Reading an antibody interface on the flagellar rod protein FlgB

What does a binding site ask of an antibody when greasy helix and charged loop lie side by side? The target is FlgB, the flagellar basal body rod protein, here from unclassified Candidatus Rokubacteria. Its site mixes apolar helix surface around Ile98, Ala102 and Ile106 with charges of both signs: Arg12, Arg23 and Arg68 on one hand, Asp43, Asp47, Asp48 and Glu95 on the other. A binder has to cover the first without stranding the second. The structures and outcomes here are computed by a prediction model, not measured, and real binding may differ.

The target sequence: MLSRLFEGTVDRLSQGLAFARERQAVVARNIANAETPGYQAQDVVFDDLLASASSGGPGAPAAAAPSRQIPARDGLARSDGNDVHLDRQMARLAETQIYQQALVQILSSHFTALKQAISGRV

The binder is an antibody Fv, a heavy-chain and a light-chain variable domain, each numbered sequentially as shown. Its binding loops are the CDRs, H1 to H3 and L1 to L3.

The starting design: VH: EVQLVESGGGLVQPGGSLRLSCAASGFTISDYSMHWVRQATGKGLEWVSGITRLGYIQYPDSVKGRFTISRENAKNSLYLQMNSLRAGDTAVYYCARTERGHRFGGGGMDVWGQGTTVTVSS VL: DIQMTQSPSTLSASVGDRVTITCRASQSIQIFLAWYQQKPGKAPKLLIYKASSLQSGVPSRFSGSGSGTEFTLTISSLQPDDFATYYCKQRLFLHTFGQGTKVEIK

In this starting model, the heavy chain covers the charged loops and strands, while much of the light chain lies along the helix. Each step below changes the running best, which at first is this design.

If heavy-chain Y56E in CDR-H2 and G101Y in CDR-H3 were adopted together, would they be worth keeping for binding? Yes, predicted binding improves, and the pair enters the running best. Tyr56 lies against the target's Arg12, Ser52 and Pro61. Glu56 forms a salt bridge with Arg12 and a hydrogen bond to Ser52, still touching Pro61. Gly101 has no steady contact, and Tyr101 adds only a light touch on Asp47 and Arg68. A likely reason is the acid's charge match with Arg12, though the step doesn't separate the two substitutions.

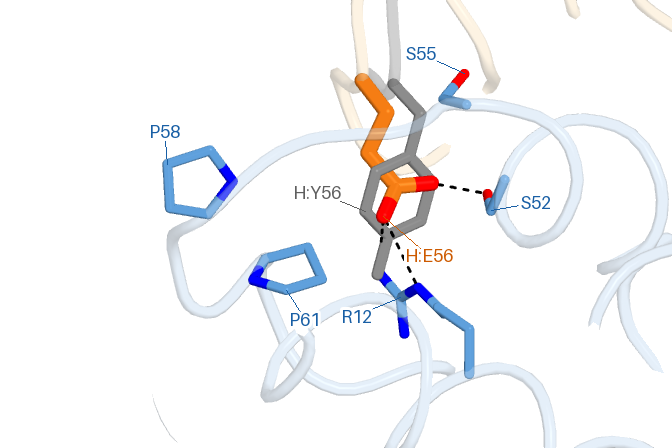
Heavy-chain Y56E beside target residues Arg12, Ser52 and Pro61, with the old side chain gray, the new one orange and the target's residues blue. Dashes in these pictures mark polar contacts in a single prediction; the text follows the consensus of the predictions, so the two can differ.

Are light-chain Q30N in CDR-L1 and R91V in CDR-L3 harmful or helpful? Harmful, apparently: predicted binding falls far below the running best, which stays as it is. Gln30 packs on the target's Gln101 and Ala102 and hydrogen-bonds to Gln105; Arg91 pairs with Asp48 and packs on Leu50. The variant has no trustworthy placement, so its new contacts can't be read. Valine can't replace arginine's charge, which may be part of the loss.

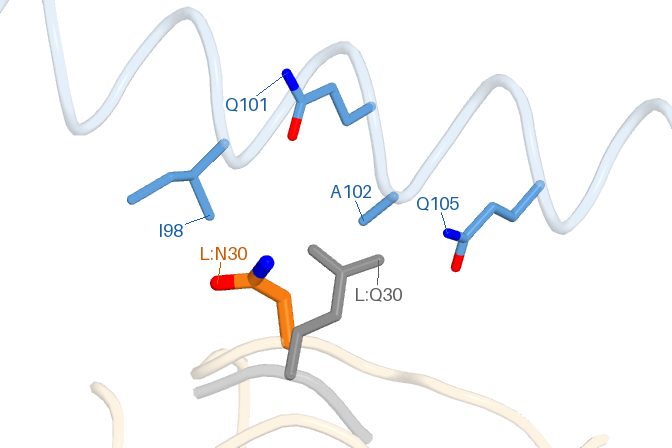
Light-chain Q30N beside target residues Gln101, Ala102 and Gln105.

Which direction does binding move with heavy-chain G106E in CDR-H3, joined by light-chain S28G and F32S in CDR-L1? Sharply downward, by the prediction, and the running best is kept. Phe32 packs on the target's Leu50, Ile98 and Ala102, Ser28 offers a backbone hydrogen bond to Gln105, and Gly106 just grazes Asp48. No reliable pose emerges for the variant. Serine is small and polar where phenylalanine covers apolar surface, a plausible contributor, but the three changes can't be told apart.

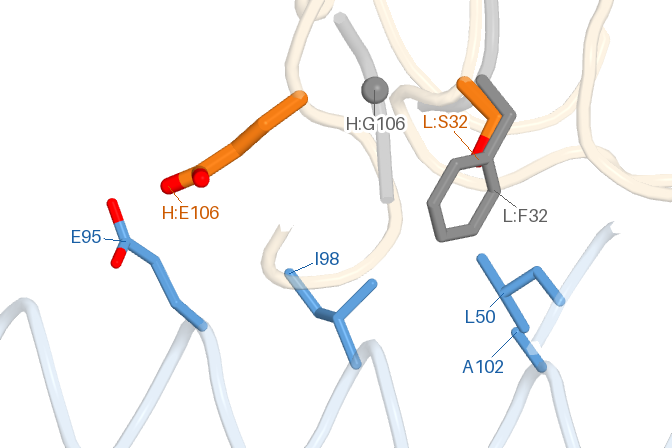
Light-chain F32S and heavy-chain G106E, laid onto the earlier design's pose, near target residues Leu50, Glu95, Ile98 and Ala102.

If heavy-chain R53T, Y101E and R103V were adopted, would they be worth keeping? No, predicted binding declines, and the running best stands. In CDR-H2, Arg53 has a salt bridge with the target's Asp47; Thr53 instead hydrogen-bonds to Asp48. In CDR-H3, Arg103 pairs with Asp43 and packs on Val45, while Val103 packs on Arg23 and Glu95. Glu101 finds no steady partner where Tyr101 has its light touch. The likely cost is the loss of two positive charges facing target acids.

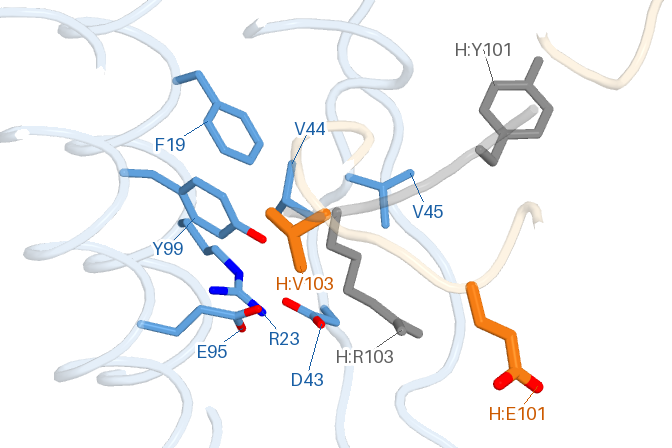
Heavy-chain R103V and Y101E near target residues Arg23, Asp43, Val45 and Glu95.

Is the set of heavy-chain R53F and R103Q with light-chain L92S harmful or helpful? Harmful, apparently, and by a wide margin in the prediction; nothing is carried forward. The arginines again give up their pairings with the target's Asp47 and Asp43. In CDR-L3, Leu92 packs on Ala102 and Ile106, a greasy spot where serine offers little. The model can't settle the variant's pose, so these losses are only candidate reasons.

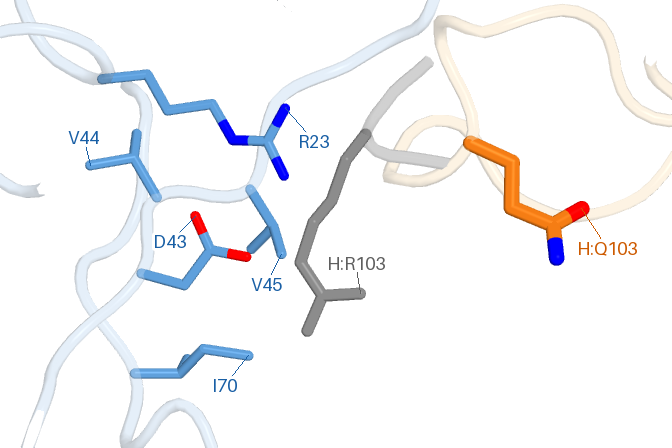
Heavy-chain R103Q, laid onto the earlier design's pose, near target residues Asp43, Val45 and Ile70.

Which direction does binding move with heavy-chain E56L and F104I plus light-chain L92S? Far downward, as predicted, so the running best is unchanged. Glu56 holds its salt bridge with the target's Arg12, which leucine can't form. Phe104, in CDR-H3, packs on Glu95 and Ile98, and Leu92 again lies on Ala102 and Ile106. With no dependable placement for the variant, the blame can't be divided, but lost charge and lost apolar cover both fit.

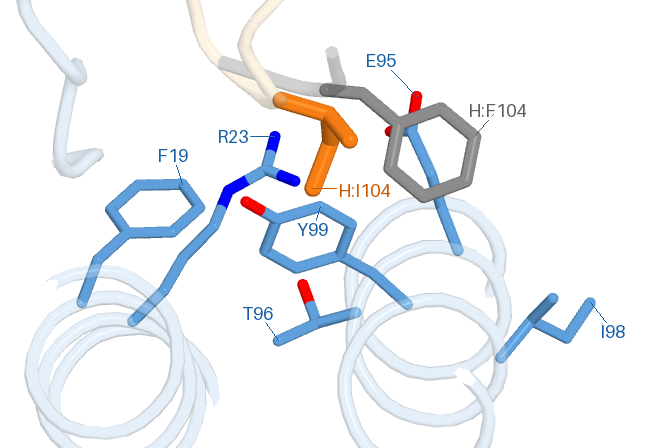
Heavy-chain F104I near target residues Arg23, Glu95, Ile98 and Tyr99.

If light-chain L92Y and F93R, neighbors in CDR-L3, were adopted, would they be worth keeping? No, predicted binding drops heavily, and both are left out. Leu92 packs on the target's Ala102 and Ile106, and Phe93 on Gln105 and Ser109. What the new side chains do is unclear, because the model doesn't place them with confidence. Tyrosine is bulkier than leucine and arginine brings a charge, so a poor fit is one possible reading.

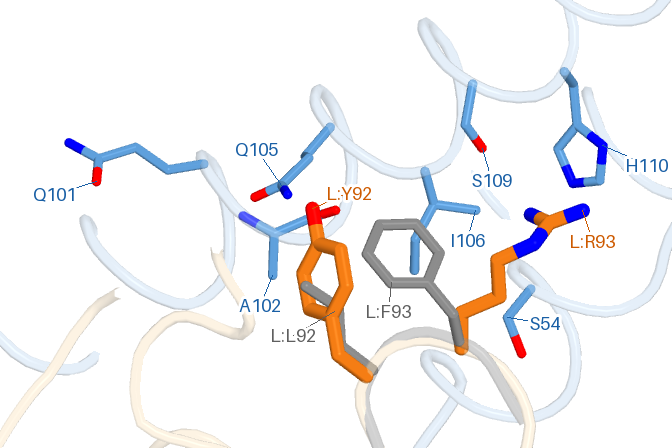
Light-chain L92Y and F93R, laid onto the earlier design's pose, near target residues Ala102, Gln105, Ile106 and Ser109.

Are heavy-chain L54Y in CDR-H2 and light-chain Q30L in CDR-L1 harmful or helpful? Helpful, apparently: predicted binding rises, and both join the running best. Leu54 packs on the target's Arg12 and Ala64. Tyr54 keeps that packing and adds hydrogen bonds to Asp47 and to the backbone of Ala65. Leu30 gives up Gln30's hydrogen bond to Gln105 but packs on Ile98, Gln101, Ala102 and Gln105. Tyrosine's mix of ring and hydroxyl, and leucine's greasiness, plausibly suit their surroundings, though their shares are unknown.

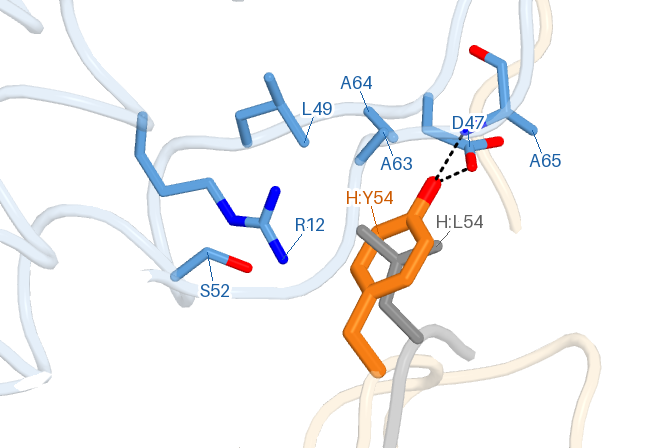
Heavy-chain L54Y beside target residues Arg12, Asp47, Ala64 and Ala65.

Which direction does binding move with heavy-chain R103W and light-chain K50N? Downward, in the prediction, and the running best holds. Trp103 gains broad packing on the target's Ala20, Arg23, Phe46, Thr96 and Tyr99, plus a hydrogen bond to the backbone of Val44. Yet Arg103's salt bridge with Asp43 goes, and so does the one between Lys50, in CDR-L2, and Glu95, since Asn50 has no steady contact. The added packing apparently doesn't repay the lost charge pairs.

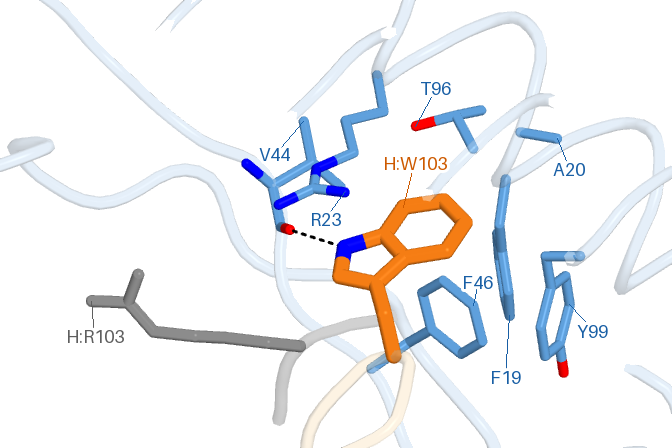
Heavy-chain R103W near target residues Ala20, Arg23, Val44, Phe46 and Tyr99.

If heavy-chain Q58F in CDR-H2 and light-chain S28N in CDR-L1 were adopted, would they be worth keeping? No, predicted binding is much worse, and neither is kept. Gln58 hydrogen-bonds to the backbone of the target's Ala51, which phenylalanine's side chain can't do. Ser28 sits only at the edge of Gln105. The variant's pose is too uncertain to read, so the missing hydrogen bond is a suspect rather than a proven cause.

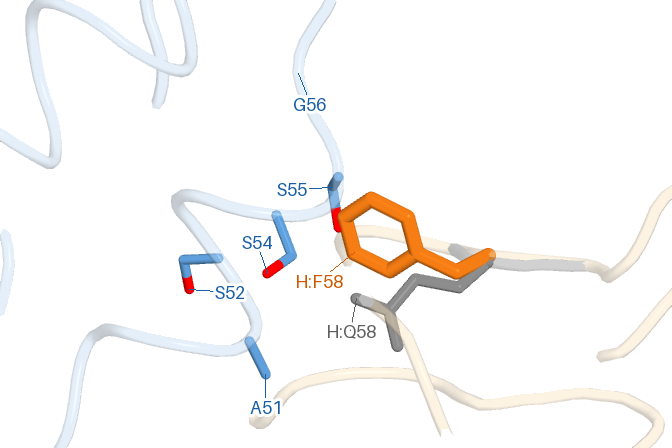
Heavy-chain Q58F, laid onto the earlier design's pose, near target residues Ala51, Ser52, Ser54 and Ser55.

Are heavy-chain Y54L and E56Y, which restore the starting residues at both positions, harmful or helpful? Harmful, apparently; predicted binding declines, and the running best keeps Tyr54 and Glu56. Leu54 packs only on the target's Ala64, without Tyr54's hydrogen bonds to Asp47 and the backbone of Ala65. Tyr56 packs on Arg12, Ser52, Ser55 and Pro61, but the salt bridge with Arg12 is gone. Lost polar and charged partners would explain the decline.

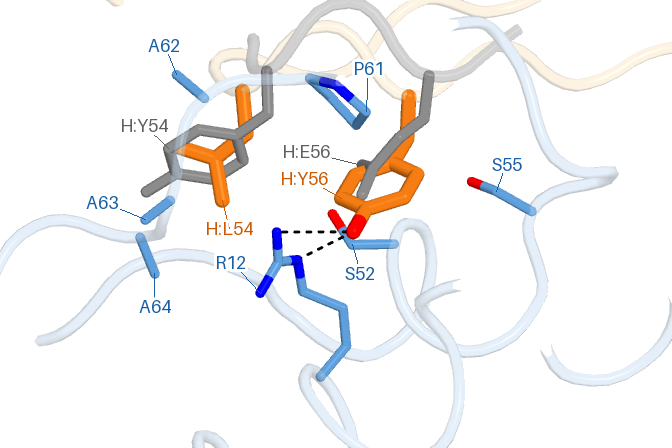
Heavy-chain Y54L and E56Y near target residues Arg12, Ser52, Pro61 and Ala64.

Which direction does binding move with heavy-chain H102F and F104Y in CDR-H3 and light-chain F93Y in CDR-L3? Upward, by the prediction, and all three enter the running best. Phe102 keeps the backbone-to-backbone hydrogen bond with the target's Phe46 and packs on Phe46, Asp48, Glu95 and Tyr99. Tyr104 leaves Phe104's place by Glu95 and Ile98 and packs on Val45. Tyr93 trades packing on Gln105 and Ser109 for a hydrogen bond to Gln105. Perhaps the aromatic Phe102 takes over some of the cover that Phe104 gave, but the step doesn't rank its parts.

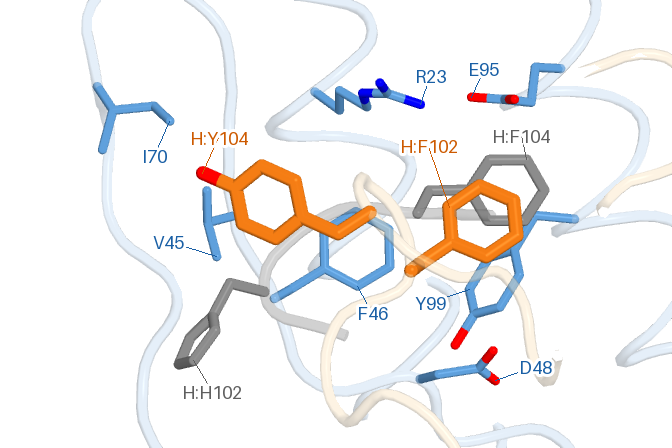
Heavy-chain H102F and F104Y, with the old binder laid onto the new pose, near target residues Val45, Phe46, Glu95 and Tyr99.

If heavy-chain Y104L and G106T were adopted, would they be worth keeping? No, predicted binding falls steeply, and the running best remains. Leu104 packs on the target's Glu95 instead of Val45, and Thr106 has no steady contact where Gly106 grazes Asp48. Nearby, Arg103 loses its packing on Ile70 and its hydrogen bond to the backbone of Ala72. These shifts point the right way, but they don't fully explain so large a drop.

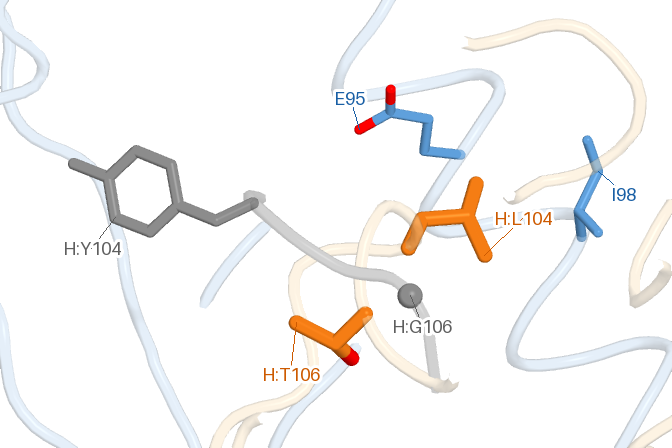
Heavy-chain Y104L and G106T, with the old binder laid onto the new pose, near target residues Glu95 and Ile98.

Are heavy-chain R100Y and R103K harmful or helpful? Neither, apparently: predicted binding stays about level, and the running best is left as it is. Tyr100 loses the salt bridge with the target's Asp47 but keeps packing there, along with the backbone-to-backbone hydrogen bond with Asp48. Lys103 keeps the salt bridge with Asp43 and the packing on Ile70, though not the hydrogen bond to the backbone of Ala72. Keeping a positive charge at 103 may be why so little changes.

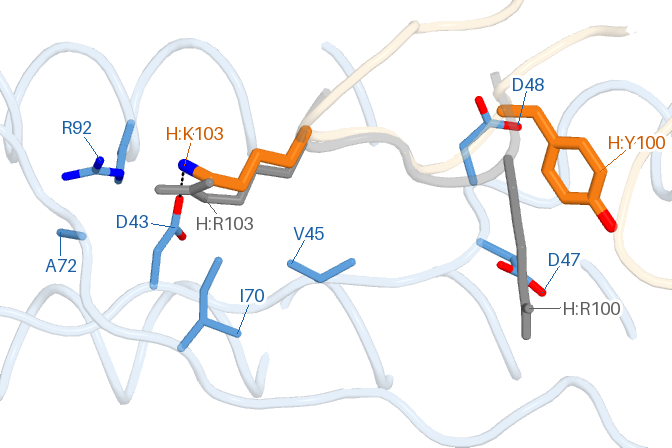
Heavy-chain R103K and R100Y near target residues Asp43, Asp47, Asp48, Ile70 and Ala72.

Which direction does binding move with heavy-chain G55A in CDR-H2 and light-chain L92D in CDR-L3? Steeply downward, as predicted, and neither is adopted. Gly55 has no steady contact to lose. Leu92 packs on the target's Ala102 and Ile106, where a charged aspartate is a poor match for apolar surface. That is the likelier reason, but the variant has no firm pose and the two changes arrive together.

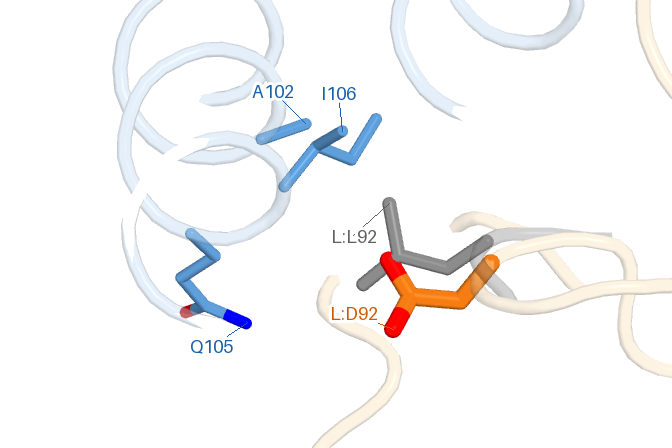
Light-chain L92D, laid onto the earlier design's pose, near target residues Ala102, Gln105 and Ile106.

So which design stands at the end? It is the one reached with H102F, F104Y and F93Y, which also carries heavy-chain L54Y, Y56E and G101Y and light-chain Q30L. Its predicted binding is far better than the starting design's.

The final design: VH: EVQLVESGGGLVQPGGSLRLSCAASGFTISDYSMHWVRQATGKGLEWVSGITRYGEIQYPDSVKGRFTISRENAKNSLYLQMNSLRAGDTAVYYCARTERYFRYGGGGMDVWGQGTTVTVSS VL: DIQMTQSPSTLSASVGDRVTITCRASQSILIFLAWYQQKPGKAPKLLIYKASSLQSGVPSRFSGSGSGTEFTLTISSLQPDDFATYYCKQRLYLHTFGQGTKVEIK

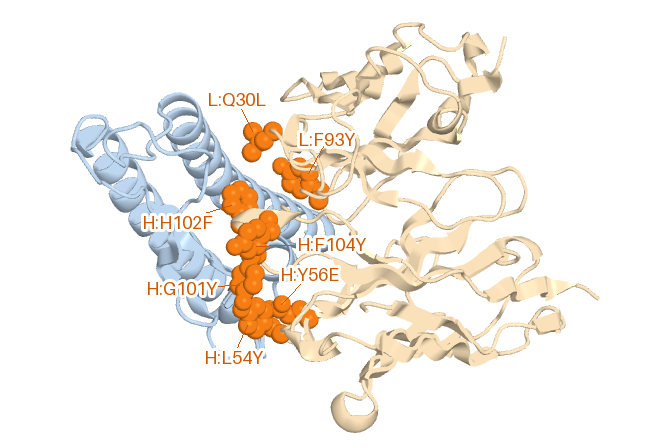
The whole final complex, with the target pale blue, the binder pale orange and the side chains that differ from the start as orange spheres.

What, then, does this target want from a binder? The predictions favor matched charges around the loops and strands. Heavy-chain position 56 wants an acid for Arg12: glutamate does better there than tyrosine or leucine, always in company with other changes. Position 103 wants a positive charge for Asp43; lysine is tolerated, while valine, glutamine and tryptophan all come in losing sets. Arg53 facing Asp47, and light-chain Lys50 and Arg91 facing Glu95 and Asp48, look worth keeping on thinner evidence. At heavy-chain 100, the salt bridge seems less essential.

Along the helix, the predictions favor apolar side chains. Light-chain Leu92 suits Ala102 and Ile106, and serine, tyrosine and aspartate there all appear in sets that fall far. Leucine at 30 and phenylalanine at 32 fit the same picture. Aromatic residues that can also hydrogen-bond look useful at heavy-chain 54 and light-chain 93, and Phe102 with Tyr104 is the favored pairing in CDR-H3; isoleucine and leucine at 104 both come in poor sets.

What is best avoided? Removing a charge that has a partner, putting polar or charged groups on the greasy helix face, and trusting extra packing to make up for a lost salt bridge. Changes at Gln58, Ser28, Gly55 and Gly106 also accompany large predicted losses, but never alone, so caution there is sensible and certainty is not.